Q: How does a binder cover a site that mixes greasy side chains, exposed loop backbone and charges? The target is a DUF4412 domain-containing protein from Bacteroidota, and the binder is an 88-residue minibinder.

Target: MHIKSLIVFPLLILGISARADSPVKNKSYLVTKTNDTIYGRIKVNYLVGGSKLITADTSYRLDPNTYTTYYNANNKMLYRSKVLPGFMPKDLAKKMSIPEKASWLKCIEDGKIKLYEYKSYTFGKQMDNALDVTSAIASIVVTEGIPNTEYTSWFIEKDSSQLASIKYNNVVSAGSKTRKERKALLKDMLADNDQVSQNYHQTKSFTFKVIKTLVHDYNNSKS

Starting binder: GDKEIIKKARALAKKGTVDSYAEALDLLANNDLYPDAVQIIDKFAEHSPLSRKEKRKFLEKLKKKVKDKLIRKKINWILELLFGPDAD

Structure prediction before any mutation:
Amino acid sequence: MHIKSLIVFPLLILGISARADSPVKNKSYLVTKTNDTIYGRIKVNYLVGGSKLITADTSYRLDPNTYTTYYNANNKMLYRSKVLPGFMPKDLAKKMSIPEKASWLKCIEDGKIKLYEYKSYTFGKQMDNALDVTSAIASIVVTEGIPNTEYTSWFIEKDSSQLASIKYNNVVSAGSKTRKERKALLKDMLADNDQVSQNYHQTKSFTFKVIKTLVHDYNNSKS
Amino acid sequence: GDKEIIKKARALAKKGTVDSYAEALDLLANNDLYPDAVQIIDKFAEHSPLSRKEKRKFLEKLKKKVKDKLIRKKINWILELLFGPDAD
């Protein structure tokens, strides 16, 4: 082995690796059920609904039944795997052959109170909501000539509490709780923060924006 | 097969009467096609041009006409959610 060849070879490898592995790039990642982190880049599959994390060696399907968390560096959003609260009677859900499956929820407020966003569609099965893209490919799925309308549902938890539906804009994704029950739930979650509780008490509306603002203020306020 | 039954049920629902909806829903339920039955009910609740009062009245009559117990439970769930004392 020539000493010149060995010196050139390591320098070439280091130079290539340094350019390829820029230390300042944000990377996407997956978290396993054993709390291991796998770094890579996300390849989105808009038409089939199956996004993947790509590494140098292999790819990993973004499967909420296999992994607990993923981070998408492209949109800088964290997603957590959660089993959604049921919308319909359990005996009807069984007849629909709906297994108890996890879904990816986009974390829109993170802290002691966590606020999650889930998107669903009028006529199809649940599409992968890992996408946050302007192309809105999910709206292209058309059944019987009727547009596949996108609906938004928000879920909330405090610490490790049971995930609950807090806000939605349609019957299809509605949870079992009434507006009164959802307002009471939020009141109880804010109760240990006097300023945020007072602000909530003075608020007449129960919109997506109001809920997000109150949760944000709770998570970022001094306790 | 199932595709033909679904097409028939959707054609019945398109007629827009309580009787035609009840026939469509029971046809689907009798063939164990509950996802397609739920889709018909949800589409009515979200997209029917009927007024709020007319939707309530339609769903109340539909609940009485549908024979399948699970579909009646679904209709009652929607009635409580949309028109019950604690509705949004």

A: It must bury nonpolar surface while finding partners for polar groups that lose their water. All structures and outcomes here are computed predictions, not assay results.

Q: What is the verdict on L81I, in the binder's fifth helix?

A: Favorable: predicted binding rises, and this becomes the working design. Leu81 only grazes the target, whereas isoleucine rests against target Tyr168 and Val171, suggesting that its shape fits better. Binder Lys43 and Asp88 lose their packing against target Phe123 and Arg179, respectively.

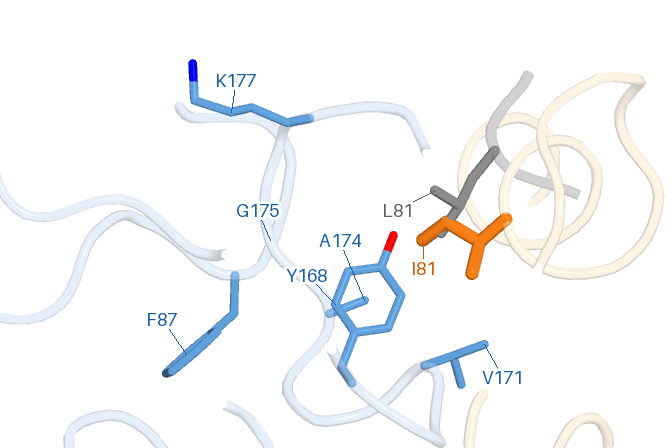
L81I, with the old side chain gray, the new one orange, and target residues including Tyr168 and Val171 blue. Only one of the repeated predictions is pictured each time, with dashes for its possible hydrogen bonds; some don't hold up in repeat predictions, and the text doesn't count them.

Q: How does H47F, in the third helix, alter the interaction?

A: The predicted interaction is diminished. Both rings lie against target Thr122 and Ile146, but phenylalanine cannot make histidine's hydrogen bond to target Tyr151, which probably explains the loss.

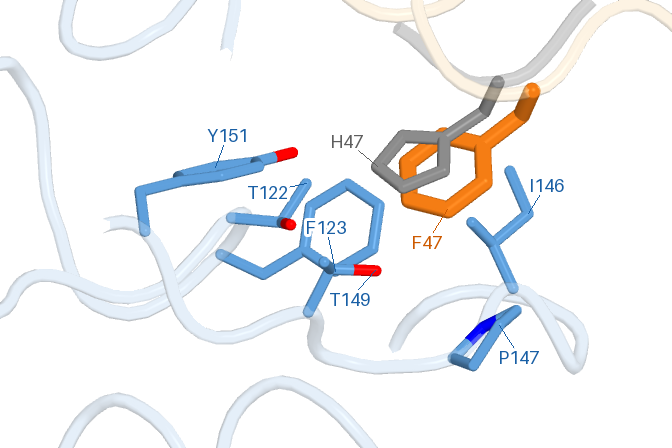
H47F beside target Thr122, Ile146 and Tyr151.

Q: Would I81Q make a stronger or weaker binder?

A: Weaker, by prediction. Glutamine hydrogen-bonds to target Tyr168 and the Gly175 backbone but gives up isoleucine's packing against Tyr168 and Val171. These particular bonds apparently do not repay that sacrifice.

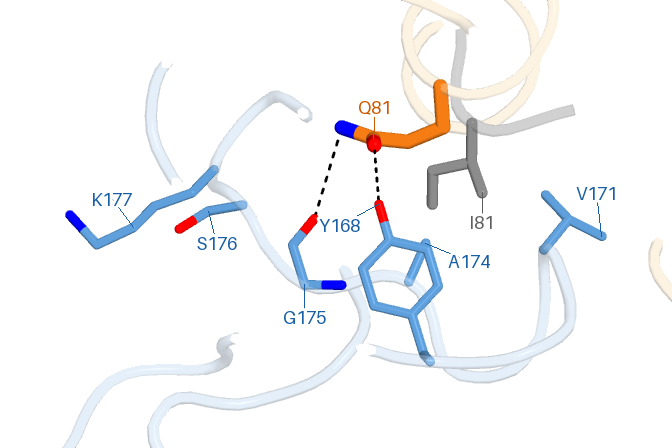
I81Q beside target Tyr168, Val171 and Gly175.

Q: Suppose D86W goes into the binder's tail loop. What happens?

A: Binding is expected to weaken sharply. Asp86 lies against target Arg179, while the tryptophan variant cannot be placed reliably. A bulky, neutral ring may suit this basic patch less than a small acid does.

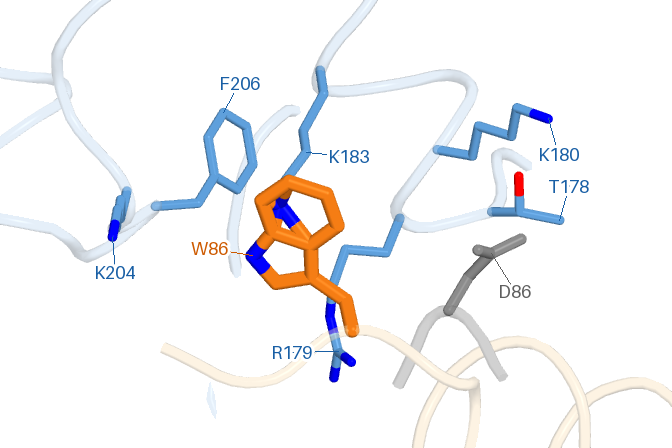
D86W near target Arg179, Lys180 and Lys183.

Q: Could D42L/E46V/H47R, all in the third helix, tighten the hold?

A: No, the predicted hold is far looser, with no dependable binding geometry. Beforehand, Asp42 touches target Val172, Glu46 hydrogen-bonds to the target's Val171 backbone, and His47 bonds to target Tyr151. Valine's side chain cannot accept a hydrogen bond, but any of these edits could be responsible.

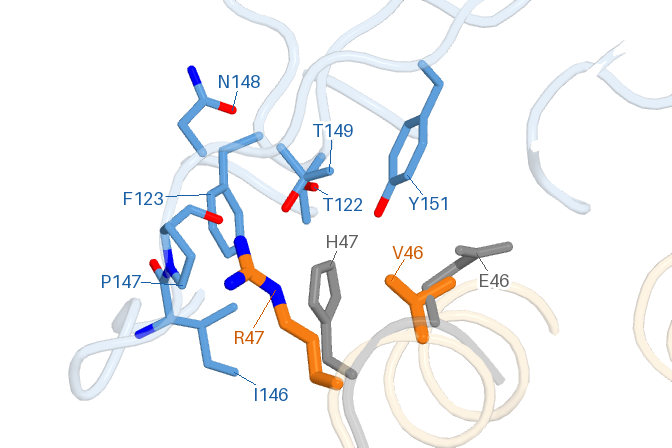
E46V/H47R laid onto the earlier pose, near target Thr122, Ile146 and Tyr151.

Q: How would you judge W77Y, in the fifth helix?

A: Very unfavorable: modelled binding falls steeply. Trp77 nestles against target Phe87, Pro89 and Ser176, and with tyrosine the binder's placement becomes uncertain. The pocket seems to need the broader indole ring.

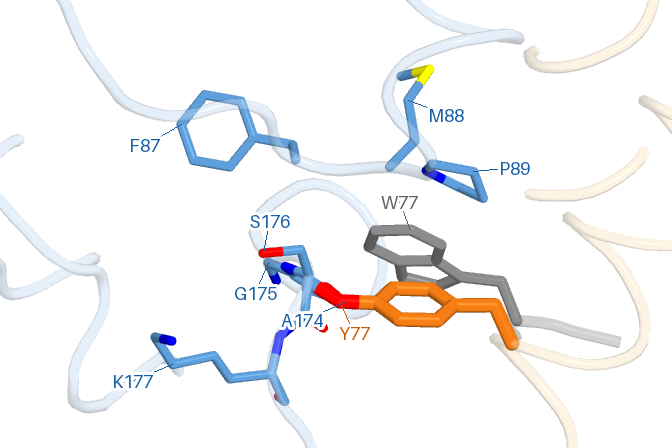
W77Y among target Phe87, Pro89 and Ser176.

Q: What does K43W, in the third helix, do to the interaction?

A: It diminishes it, according to the prediction. Lys43 only brushes target Ile146, so little direct contact is at stake. Tryptophan may be too bulky, but without a trustworthy structure that remains a guess.

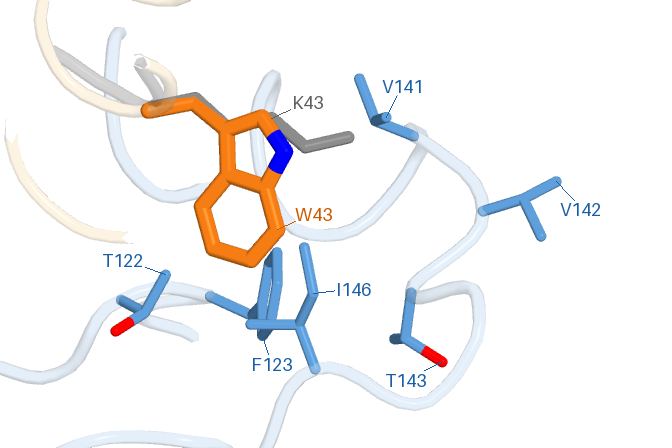
K43W laid onto the earlier pose, near target Phe123 and Ile146.

Q: Is the binder stronger or weaker with K73H?

A: Much weaker in the model, with no clear docking position. Lys73, in the fifth helix, forms a salt bridge with target Asp91. Histidine, shorter and mostly uncharged, is unlikely to reproduce it.

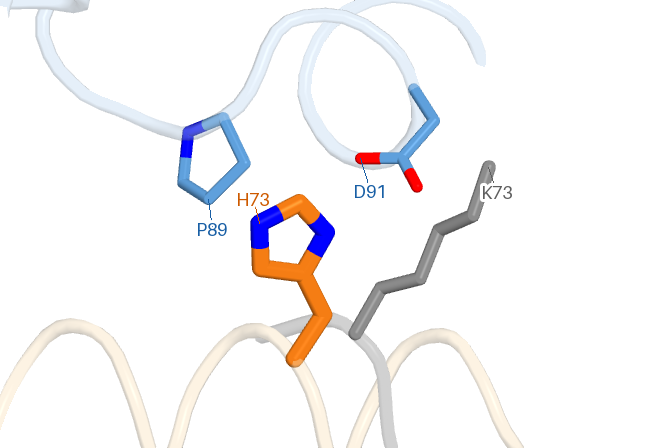
K73H beside target Pro89 and Asp91.

Q: What if R10M/Y34T/D86N is introduced?

A: Predicted binding drops greatly, and the complex is poorly defined. Arg10, in the first helix, has no consistent partner at this stage. Tyr34, in the third, covers target Leu92 and Lys95, while Asp86 meets target Arg179. Losing the ring or the acid could matter, but their effects are not separated.

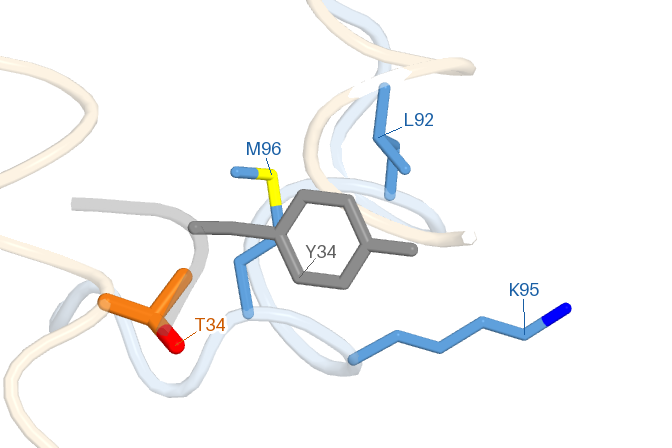
Y34T beside target Leu92, Lys95 and Met96.

Q: Could K43V/L82G/G84E give a tighter hold?

A: Yes, a tighter predicted hold, and these edits join L81I in the working design. In the tail, Gly84 has no regular partner, whereas Glu84 forms salt bridges with target Arg179 and Arg182. Gly82 gives up leucine's packing against target Val171, and Val43, like lysine, only skims target Ile146.

The binder also shifts: its Ala45 meets target Val171, its Glu46 bonds to the Val172 backbone, and its Asp88 loses a salt bridge to Arg182. The new charge pairing plausibly helps, though this trial cannot assign credit.

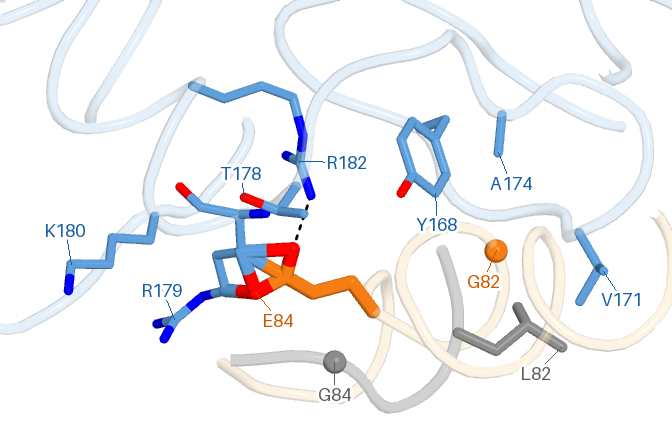
G84E/L82G with the old binder laid onto the new pose, near target Val171, Arg179 and Arg182.

Q: What verdict does D32Y/E46V/G82I get?

A: Strongly unfavorable: computed binding collapses, leaving no credible arrangement. The edits remove loop residue Asp32's salt bridge to target Lys95 and Glu46's bonds to the target backbone at Val171 and Val172, while adding bulk at position 82. E46V again accompanies a large loss, but again in company.

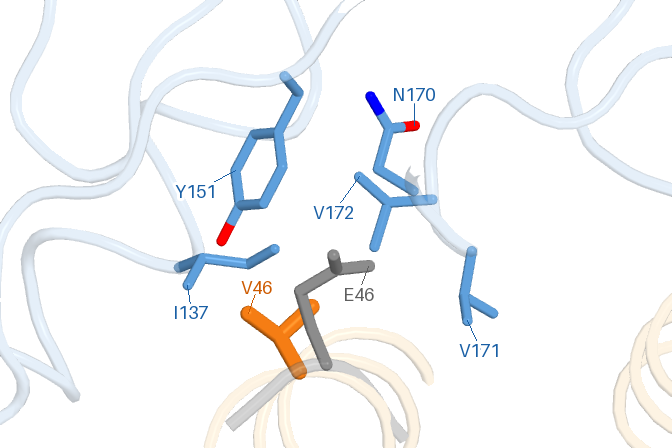
E46V laid onto the earlier pose, near target Tyr151, Val171 and Val172.

Q: How does D32L/E46S/P85D change the interaction?

A: It is diminished in the prediction. Leu32 loses the bridge to target Lys95. Ser46 touches target Val172 and makes a backbone hydrogen bond to Tyr151, but lacks glutamate's bonds to Val171 and Val172. Asp85, in the tail, hardly engages. The binder moves, and its Tyr34 leaves target Leu92 and Lys95, so several losses may contribute.

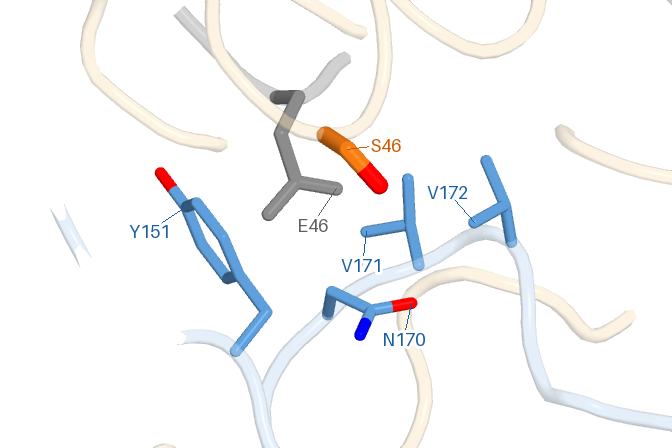
E46S beside target Tyr151, Asn170, Val171 and Val172.

Q: Stronger or weaker with Q39H/D42Q/W77I?

A: Far weaker, as modelled. In a shifted pose, the third-helix edits change few contacts: His39 just reaches target Leu131, and Gln42 still meets target Val172. Trp77, however, spans target Gly86 through Pro89, Gly175 and Ser176, and hydrogen-bonds to the Phe87 backbone, while isoleucine keeps only Pro89. That is a plausible cause given W77Y, though not isolated here.

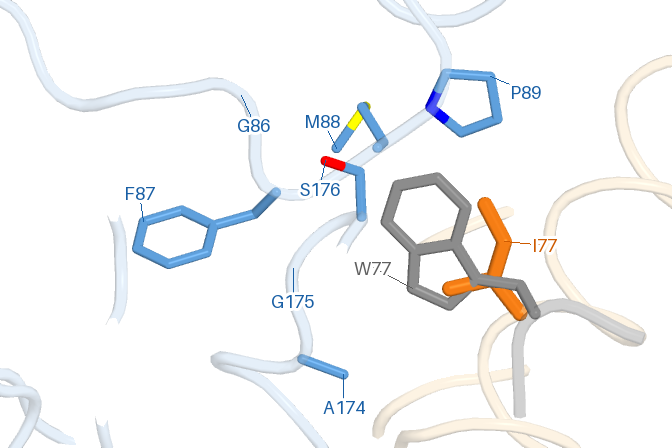
W77I among target Phe87, Met88, Pro89 and Ser176.

Q: Suppose E84G restores the tail's glycine. What follows?

A: Binding is predicted to weaken. The salt bridges to target Arg179 and Arg182 vanish, as do binder Ala45's contact with Val171 and binder Glu46's bond to Val172. This single reversal indicates that Glu84 contributes to the earlier gain, so it stays.

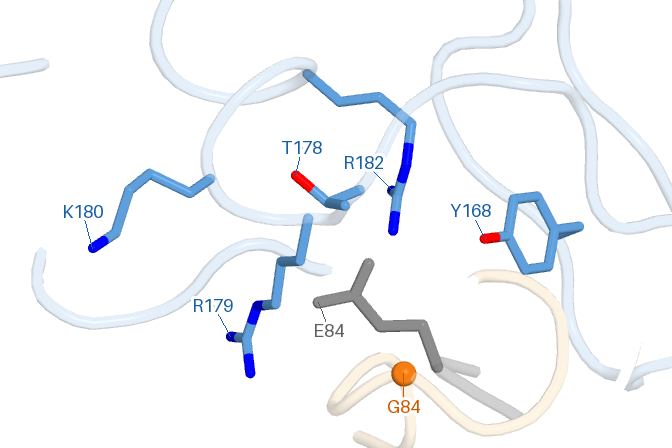
E84G near target Arg179 and Arg182.

Q: Might I81R tighten the hold?

A: Yes, the computed hold is tighter, and Arg81 enters the working design. In the current pose, Ile81 lies along target Ser176, Lys177 and Thr178. Arginine retains the backbone hydrogen bond to target Tyr168, still packs against Ser176 and Thr178, and adds bonds to the Gly175 and Ser176 backbone. Binder Trp77 also gains a bond to the target's Ala174 backbone. Arginine's long stem and hydrogen-donating tip probably let it pack and bond at once.

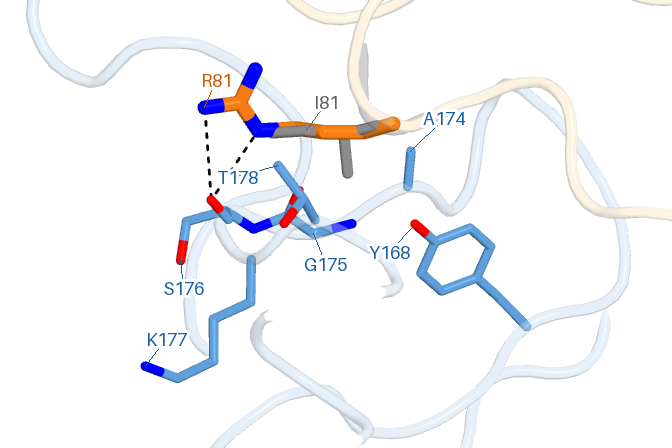
I81R beside target Tyr168, Gly175, Ser176 and Thr178.

Q: What is your verdict on P35E/V43N/R81H?

A: Very unfavorable: predicted binding falls a long way. In the third helix, Glu35 trades proline's contact with target Met96 for Ile98 and a salt bridge to Lys101, while Asn43 loses valine's contact with target Ile146. His81 merely grazes the loop that arginine bonds to. The binder shifts, pulling its Asp32 and Tyr34 off target Lys95, and no single edit can be blamed.

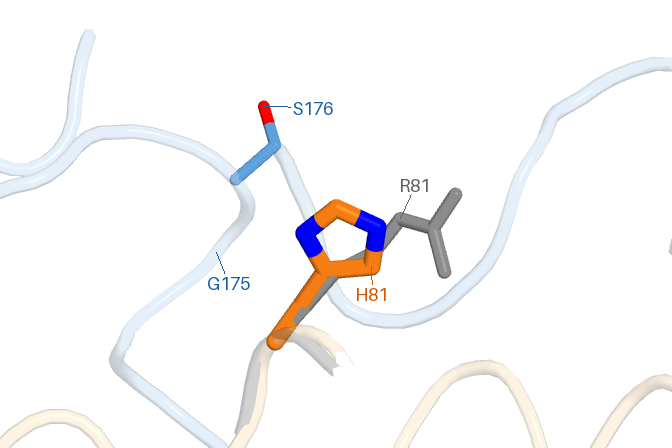
R81H with the old binder laid onto the new pose, near target Gly175 and Ser176.

Q: Which design is best overall?

A: The one carrying K43V/L81R/L82G/G84E. It is predicted to bind far better than the start, with a confidently modelled interface.

Final binder: GDKEIIKKARALAKKGTVDSYAEALDLLANNDLYPDAVQIIDVFAEHSPLSRKEKRKFLEKLKKKVKDKLIRKKINWILERGFEPDAD

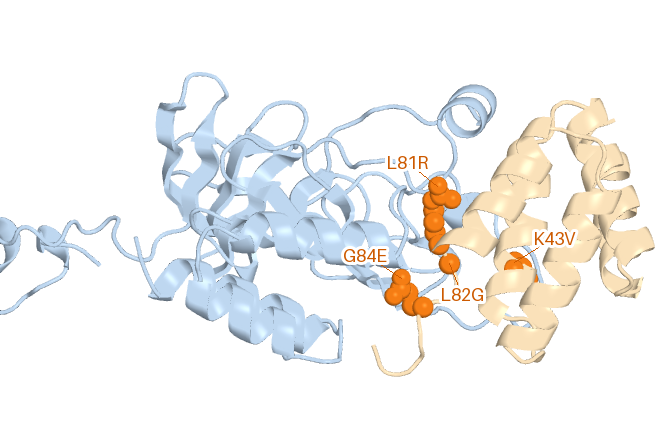
The final complex, with the target pale blue, the binder pale orange, and side chains that differ from the start as orange spheres.

Q: What does this target want from a binder?

A: The predictions favor side chains that both pack and hydrogen-bond. On the binder's fifth helix, these are the broad indole of Trp77 and the long Arg81, both engaging target loop backbone. On the third, they are Glu46, reaching the target's Val171 and Val172 backbone, and His47, bonding to target Tyr151.

They also favor complementary charges: binder Lys73 opposite Asp91, binder Glu84 opposite Lys167, Arg179 and Arg182, and, less certainly, binder Asp32 opposite Lys95. Binder Tyr34, Pro35, Val38 and Leu70 cover the target's Leu92 and Met96 patch, while binder Ala45, Ile78 and Phe83 surround Val171, although none of these is tested alone.

They argue against shrinking Trp77, removing those hydrogen bonds or charge pairs, and putting tryptophan at binder position 43 or 86.